Designing a minibinder against a Sphingomonas JAB domain

How does a small protein hold on to the edge of a strand? Backbone groups there want hydrogen bonds of the right geometry, while the greasy side chains on neighbouring helices want cover, and charged residues are scattered among them. That is the problem posed by our target, a JAB domain-containing protein from Sphingomonas, and we approach it with a 69-residue minibinder. Every structure and binding outcome here comes from a prediction model, not from measurement.

The target sequence, which may be one domain of the protein: MPYAVPSHLASVADARALFGMIADARREIAVIAYLAADHRLIGLDYVVGTRDSVEVAPRLVVSGALRHGARQVVMAHNHPSGDPRPSPADLAHARRLAQALHPIEVRLADQLILAGPATISLRALGLL

The starting binder: NDDDEAARRAYLRTLGLDLDEVLAAEPIPATDRSVIEDGQIPSFRFASREDREAAVAFLRRRTEEVDAQ

This is the structural model for those sequences.
């Protein structure tokens, strides 16, 4: 009971409660959270990658957003290395994802990187 | 409007998606444990607090299993 799963994804604390299970994984794992306009959590997708990469095709997220009726998406993945800094590939992927969601009127509200206790928000860094 | 819908469908086809097929597919409820097979990407719809909690508990266990491999 110490880990209540949030009904809304509106804060860093909500993000850690929801995505924290991947923070210490030894493989890259991505979680895609589908949200209503008011940030209510309405669905998840979960993708397992390798030790150093995880592949989330934008069409998978576009399909998921439509299937759930989502208005917003938050995506998170971990870095098994313990280094939470976004790579150039992370930034390129976030841009491609945001661009793919725009024509269906879905906002990529944030992309998060978890590494142990650290959580990096691309939106907070001004990179979204 | 019809122009916006036609444009959206055309866009989706560039991604290899058919809108009608996408909307007809049902996400797996978090409590339905029989549908997760090797190679499938777990996908969960949250209809209740119980669904959210079951899904996260399942994914925590799955993450531990993946790490054990």
């Amino acid at each position: 009971m110490p880990y209540a799963v949030p009904s809304h994804l509106a804060s860093v604390a909500d993000a850690r409660a929801l995505f924290g299970m991947i923070a210490d994984a030894r493989r890259e794992i991505a979680v895609i959270a589908y949200l209503a306009a008011d940030h209510r959590l309405i669905g998840l997708d979960y993708v397992v990658g390798t030790r150093d990469s995880v592949e989330v095709a934008p069409r998978l997220v576009v399909s998921g957003a439509l299937r759930h009726g989502a208005r917003q998406v938050v995506m998170a993945h971990n870095h098994p290395s313990g280094d939470p800094r976004p790579s150039p590939a992370d930034l390129a992927h976030a841009r491609r994802l945001a661009q793919a969601l725009h024509p269906i009127e879905v906002r990529l509200a944030d992309q998060l990187i978890l590494a142990g206790p650290a959580t990096i928000s691309l939106r907070a860094l001004g990179l979204l | 409007n019809d122009d916006d819908e036609a444009a959206r469908r055309a866009y989706l086809r560039t991604l290899g998606l058919d809108l009608d097929e996408v909307l007809a597919a049902e996400p797996i409820p978090a409590t339905d444990r029989s549908v997760i097979e090797d190679g499938q990407i777990p996908s969960f719809r949250f209809a209740s607090r119980e669904d959210r909690e079951a899904a996260v508990a399942f994914l925590r266990r799955r993450t531990e299993e993946v790490d054990a491999q």

At the outset, binder residues 42 to 46 run alongside the target strand from Ile42 to Tyr46. The binder's first helix and the loop after it cover target Val62, Leu66 and Ile104, while its fourth helix stretches from target Val5 past Met21 to Arg26. Each step edits the best design so far, which we call the parent.

We begin with Asp38Glu and Asp67Tyr, and predicted affinity rises. Binder residue 38, in the third helix, has no lasting contact in either form. Near the end of the fourth helix, Asp67 lay against target Ala25 and Arg26, hydrogen bonding to the latter. Tyrosine gives up those bonds and rests against target Asp24 and Ala25. Replacing a carboxylate near an aspartate with a ring that can cover surface plausibly helps, though the edits are not tested apart. Both carry forward.

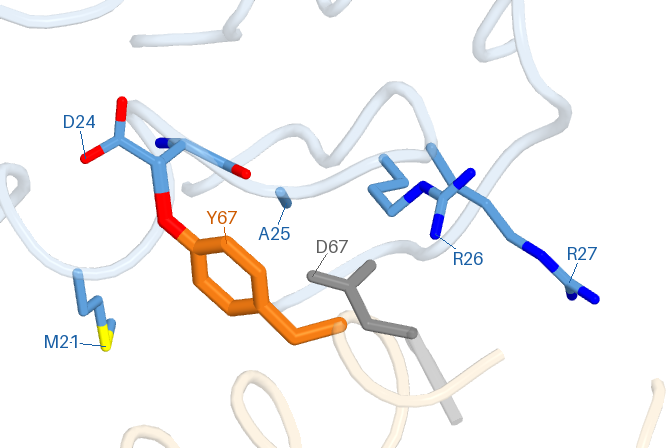
Asp67Tyr beside target Asp24, Ala25 and Arg26, with the old side chain gray, the new one orange and target residues blue. These views use one predicted model apiece and draw its polar contacts as dashes; the text goes by what most predictions agree on, which may be fewer bonds.

Step two combines Glu53Asp and Arg62Tyr in the fourth helix, and is predicted to be advantageous. The shorter Asp53 only grazes target Val5, which glutamate lay against. Tyr62 brushes target Tyr46, where arginine had no regular partner. Elsewhere, binder Ile36 and Pro42 settle against Tyr46, and Phe44 against target Leu44. Closer packing along the strand may be the benefit, since the edited residues themselves touch so little. This becomes the parent.

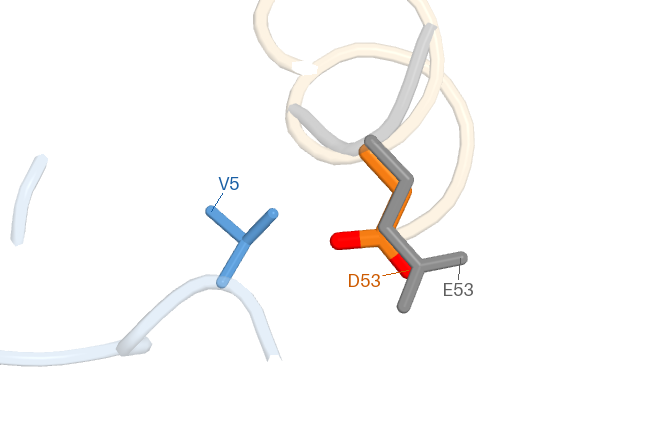
Glu53Asp with target Val5.

With Gln40Gly and Ala68Val, predicted affinity rises. Binder loop residue 40 stays clear of the target. At the tip of the fourth helix, alanine skimmed target Asp24, Ala25 and Arg26, whereas valine sits firmly against Asp24 and Ala25. The extra methyl groups may fill a gap, although glycine could also help by freeing the loop. We keep both.

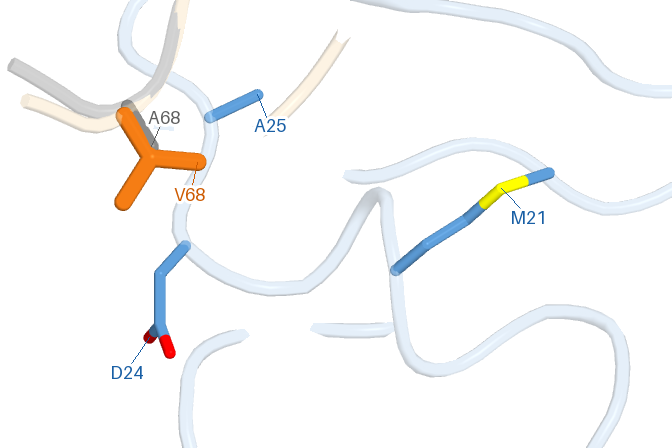
Ala68Val near target Met21, Asp24 and Ala25.

Next come Pro42Leu and Tyr67Asn, a pair predicted to be damaging. In the binder loop, leucine preserves proline's backbone hydrogen bond and packing with target Tyr46. By now the parent's Tyr67 spreads across target Ala25, Arg27, Ile29 and Val48, with a backbone bond to Arg26. Asparagine bonds to the Arg26 backbone too, but covers only Ala25. Lost nonpolar coverage is a likely cost, and the parent stays.

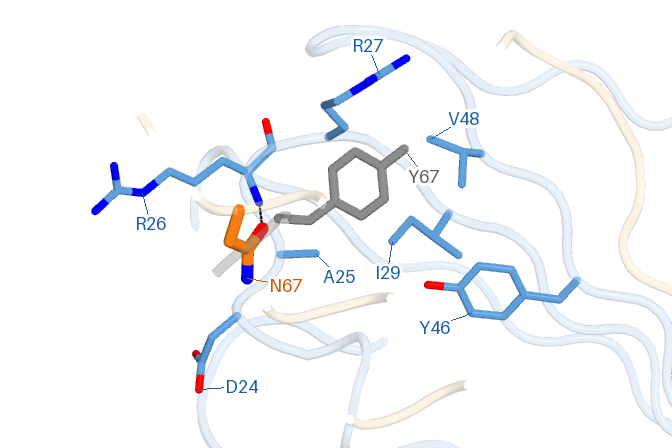
Tyr67Asn among target Ala25, Arg26, Arg27, Ile29 and Val48.

Step five pairs Ile41Val with Tyr67Asn, and predicted affinity falls. In the binder loop, valine retains isoleucine's contacts with target Val47 and Leu60 and adds Asp45. Asn67 again leaves Arg27, Ile29 and Val48 uncovered. Seeing the same loss with a different companion edit points toward residue 67, without isolating it. Neither edit is kept.

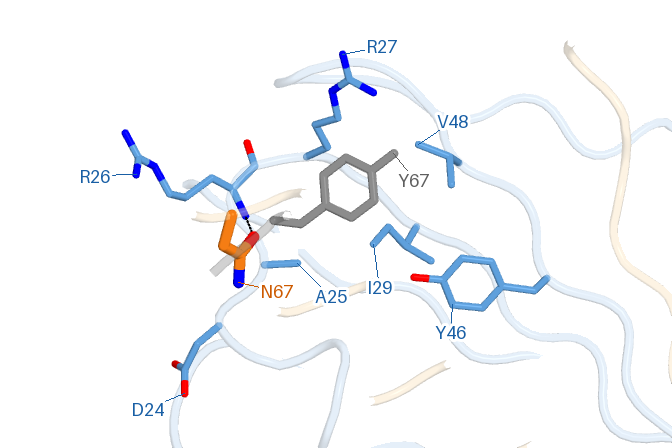
Tyr67Asn with target Ala25, Arg27, Ile29 and Val48.

Now Phe44Tyr, on its own, is predicted to be advantageous. In the binder's strand, both rings lie against target Leu44, and the backbone bond to that residue persists. The new hydroxyl shows no hydrogen bond to the target, so local contacts do not explain the gain. Elsewhere, binder Arg45 gains a bond to the backbone of target Arg67, and Val68 gains one to Arg26. Tyr44 joins the parent.

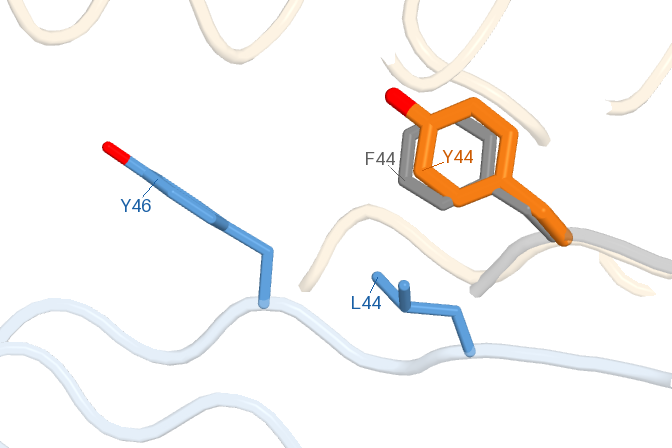
Phe44Tyr beside target Leu44 and Tyr46.

Ile41Phe with Tyr44His sends predicted affinity sharply down. Binder Phe41 keeps target Val47 and Leu60 and also reaches Ile32 and Asp45. His44 holds the backbone bond to target Leu44 but no longer covers its side chain, and binder Pro42 loses its backbone bond to target Tyr46. A bulkier loop residue, a smaller and more polar ring, or both may upset the strand pairing. We discard the pair.

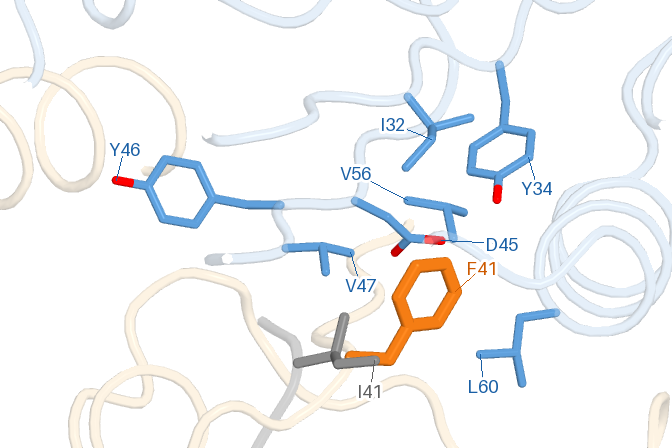
Ile41Phe among target Ile32, Asp45, Val47 and Leu60.

Step eight, Ile36Val and Tyr44Leu, is predicted to be severely damaging. Valine in the binder's third helix still meets target Tyr46. The binder's new Leu44, however, makes only glancing contact with the target, and backbone bonds disappear at binder positions 42, 44 and 46. Hydrophobicity alone seems insufficient at 44, where a broad, flat ring may steady the whole strand. The parent is unchanged.

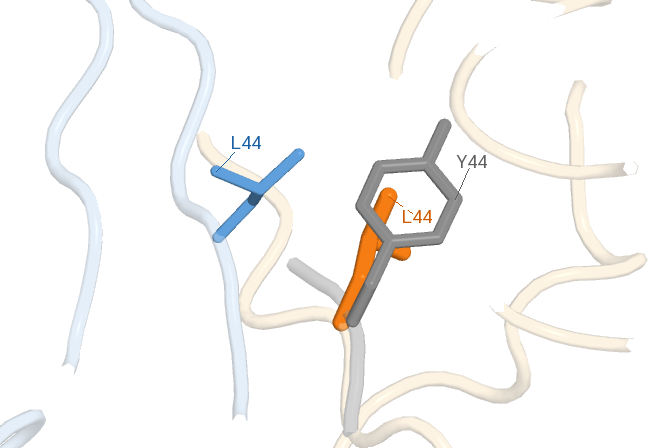
The binder's Tyr44Leu edit beside target Leu44.

For Thr63Leu and Tyr67Glu, both in the fourth helix, predicted affinity falls steeply. The model cannot place this binder reliably, so we can only consider what is removed: the hydrogen bond from Thr63 to target Tyr46, and the ring over target Ile29 and Val48. Leucine has no hydroxyl, and glutamate brings charge to a partly greasy patch. Either could be responsible, and neither carries forward.

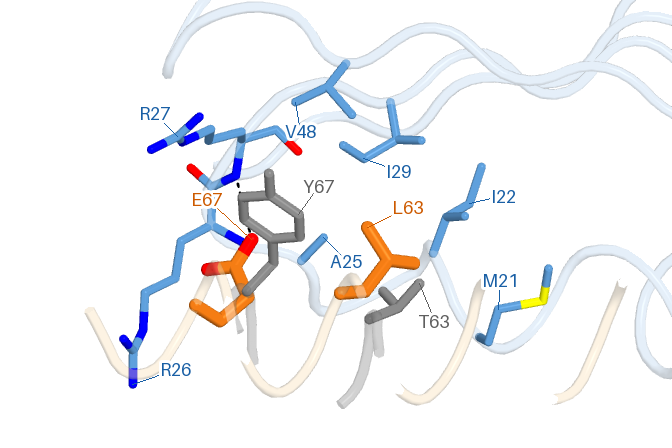
Thr63Leu and Tyr67Glu near target Met21, Ala25, Arg27, Ile29 and Val48.

Step ten takes us to the first helix with Tyr11Arg, which is predicted to be highly damaging. The parent's tyrosine lies against target Ala100, Pro103 and Ile104 and hydrogen bonds to the Ala100 backbone. With arginine, the binding arrangement becomes uncertain. A flexible, charged chain is presumably a poor substitute for a rigid ring on this nonpolar surface, and Tyr11 stays.

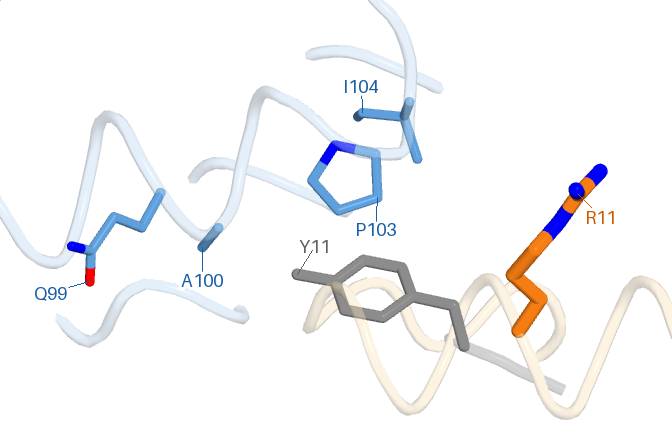
Tyr11Arg near target Ala100, Pro103 and Ile104, with the variant laid onto the parent's pose.

Arg60Gln is predicted to be tolerated, with essentially no change. In the binder's fourth helix, arginine bonds to the backbones of target Tyr3 and Ala17 and leans on Met21. Glutamine keeps only the Met21 contact. Perhaps those hydrogen bonds are worth little more than the bonds to water they replace. With no clear gain, the parent retains Arg60.

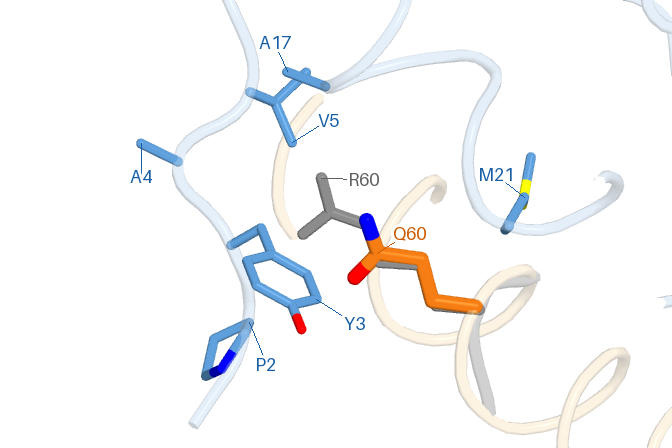
Arg60Gln with target Tyr3, Ala17 and Met21.

Step twelve removes one hydroxyl and adds another, through Tyr11Phe and Phe46Tyr, and predicted affinity drops a long way. Binder Phe11 covers the same target residues as tyrosine but cannot bond to the Ala100 backbone. Binder Tyr46 retains its contacts with target Leu41 through Leu44 and its backbone bond to Ile42. The lost bond may matter, or the new hydroxyl may sit poorly among nonpolar groups; this pair cannot tell us which. Both edits are dropped.

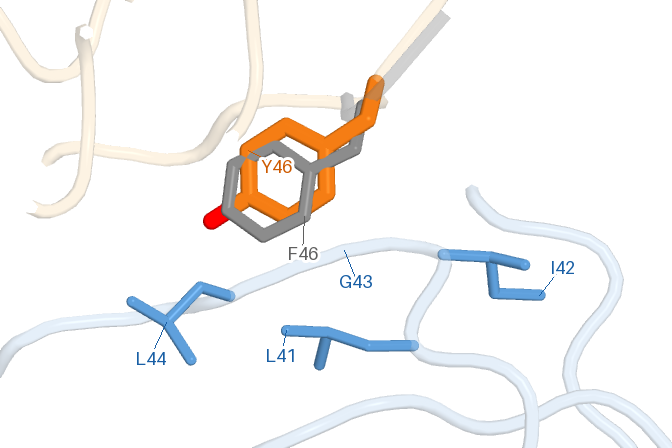
Phe46Tyr beside target Leu41, Ile42, Gly43 and Leu44.

Tyr11Lys, alone, brings a large fall in predicted affinity. As with arginine, no dependable binding arrangement emerges. Lysine can donate hydrogen bonds, but lacks a flat face for target Pro103 and Ile104. Taken together, the variants at binder position 11 suggest a need for the ring, and possibly its hydroxyl as well. We keep tyrosine.

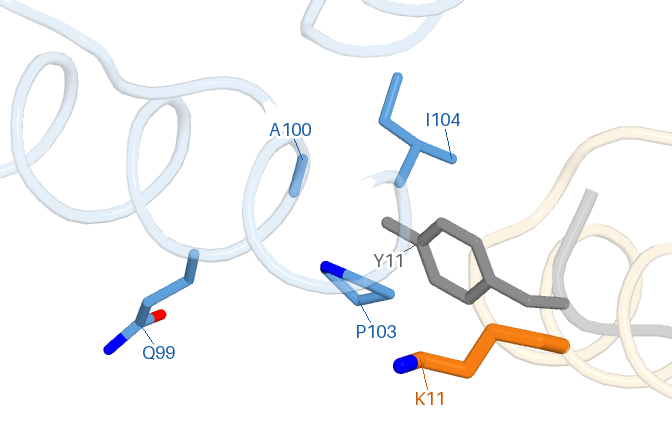
Tyr11Lys near target Ala100, Pro103 and Ile104, with the variant superimposed on the parent's pose.

Step fourteen is Tyr44Thr, predicted to be very damaging. Threonine generally suits strands, and this one maintains the backbone bond to target Leu44, but the side-chain packing is gone. Because this edit stands alone, it strengthens the inference from histidine and leucine that binder position 44 needs a large aromatic surface. The parent stands.

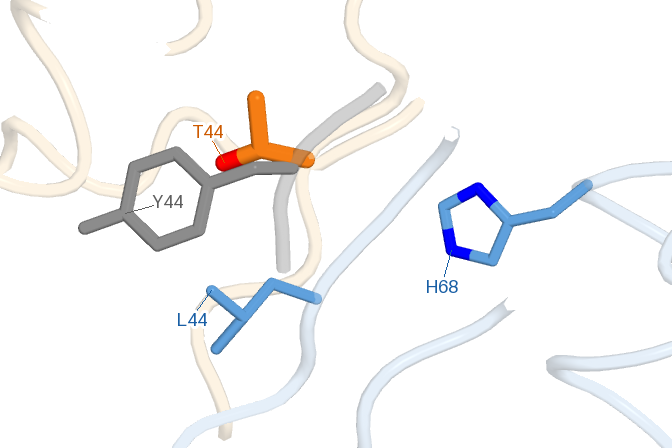
Tyr44Thr with target Leu44 and His68.

When Leu12Val and Leu59Phe are made together, predicted affinity falls markedly. In the binder's first helix, valine hardly reaches target Leu66, which leucine covered. In the fourth, Phe59 keeps target Tyr46 but exchanges Met21 for Leu44. Further along, binder Val68 and Gln69 lose their backbone bonds to target Arg26. One side chain may be too short, and the other bulky enough to shift its helix. Both leucines remain.

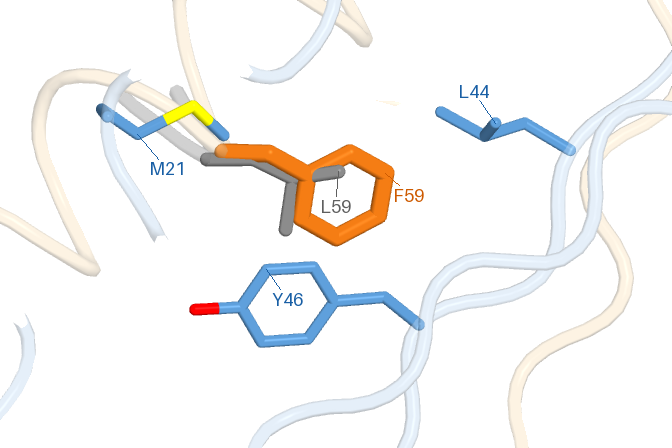
Leu59Phe among target Met21, Leu44 and Tyr46.

Step sixteen, Ser43Gly with Asp53Ser, is predicted to be strongly damaging. Binder residue 53 only grazes target Val5 either way. In the binder's strand, glycine loses serine's hydrogen bond to target Asp45, and the backbone bonds from binder Pro42 and Phe46 vanish too. Removing a polar anchor while making the strand more flexible is the likelier explanation, though it is not tested alone. Neither edit is retained.

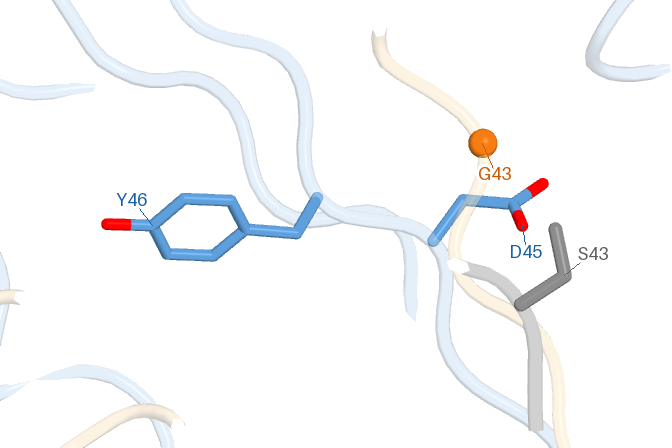
Ser43Gly beside target Asp45 and Tyr46, with the parent laid onto the variant's pose.

With Arg8Leu and Leu17Phe, predicted affinity falls heavily. In the parent, Arg8 of the first helix just brushes target Ile104, while Leu17 in the following loop nestles against target Arg59, Val62 and Ser63. The variant cannot be positioned with confidence. Phenylalanine may be too large there, but we have no contacts to confirm that or to exclude an effect of Leu8. The parent is kept.

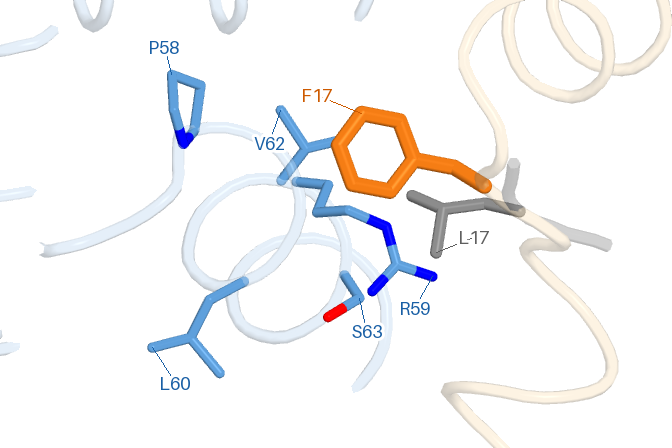
Leu17Phe near target Arg59, Val62 and Ser63, with the variant overlaid on the parent's pose.

The best design is therefore the one from step six, carrying Asp38Glu, Gln40Gly, Phe44Tyr, Glu53Asp, Arg62Tyr, Asp67Tyr and Ala68Val. It is predicted to bind far better than the starting design, and its modelled interface is confident.

Its sequence: NDDDEAARRAYLRTLGLDLDEVLAAEPIPATDRSVIEEGGIPSYRFASREDRDAAVAFLRRYTEEVYVQ

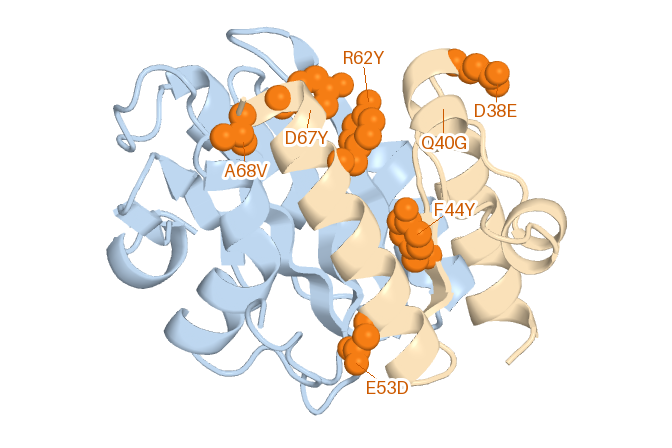
The whole final complex, with the target pale blue, the binder pale orange and side chains that differ from the start as orange spheres.

So what does this target want? The predictions favor a binder strand paired with target Ile42 through Tyr46, with a large aromatic ring at binder position 44, preferably tyrosine. They also favor Tyr11 against target Ala100, Pro103 and Ile104. Single edits support both choices. Paired edits suggest, less firmly, Tyr67 over target Ile29 and Val48, Val68 beside target Ala25, and phenylalanine at binder position 46. They likewise suggest hydroxyls at binder positions 43 and 63 for target Asp45 and Tyr46, and fitted aliphatic side chains at 12, 17, 41 and 59. Binder position 60 can do without arginine's hydrogen bonds.

The predictions argue against positive charge at binder position 11, small or non-aromatic side chains at 44 and, more tentatively, glycine in the strand, short polar residues at 67 and extra bulk where leucine or isoleucine already fits.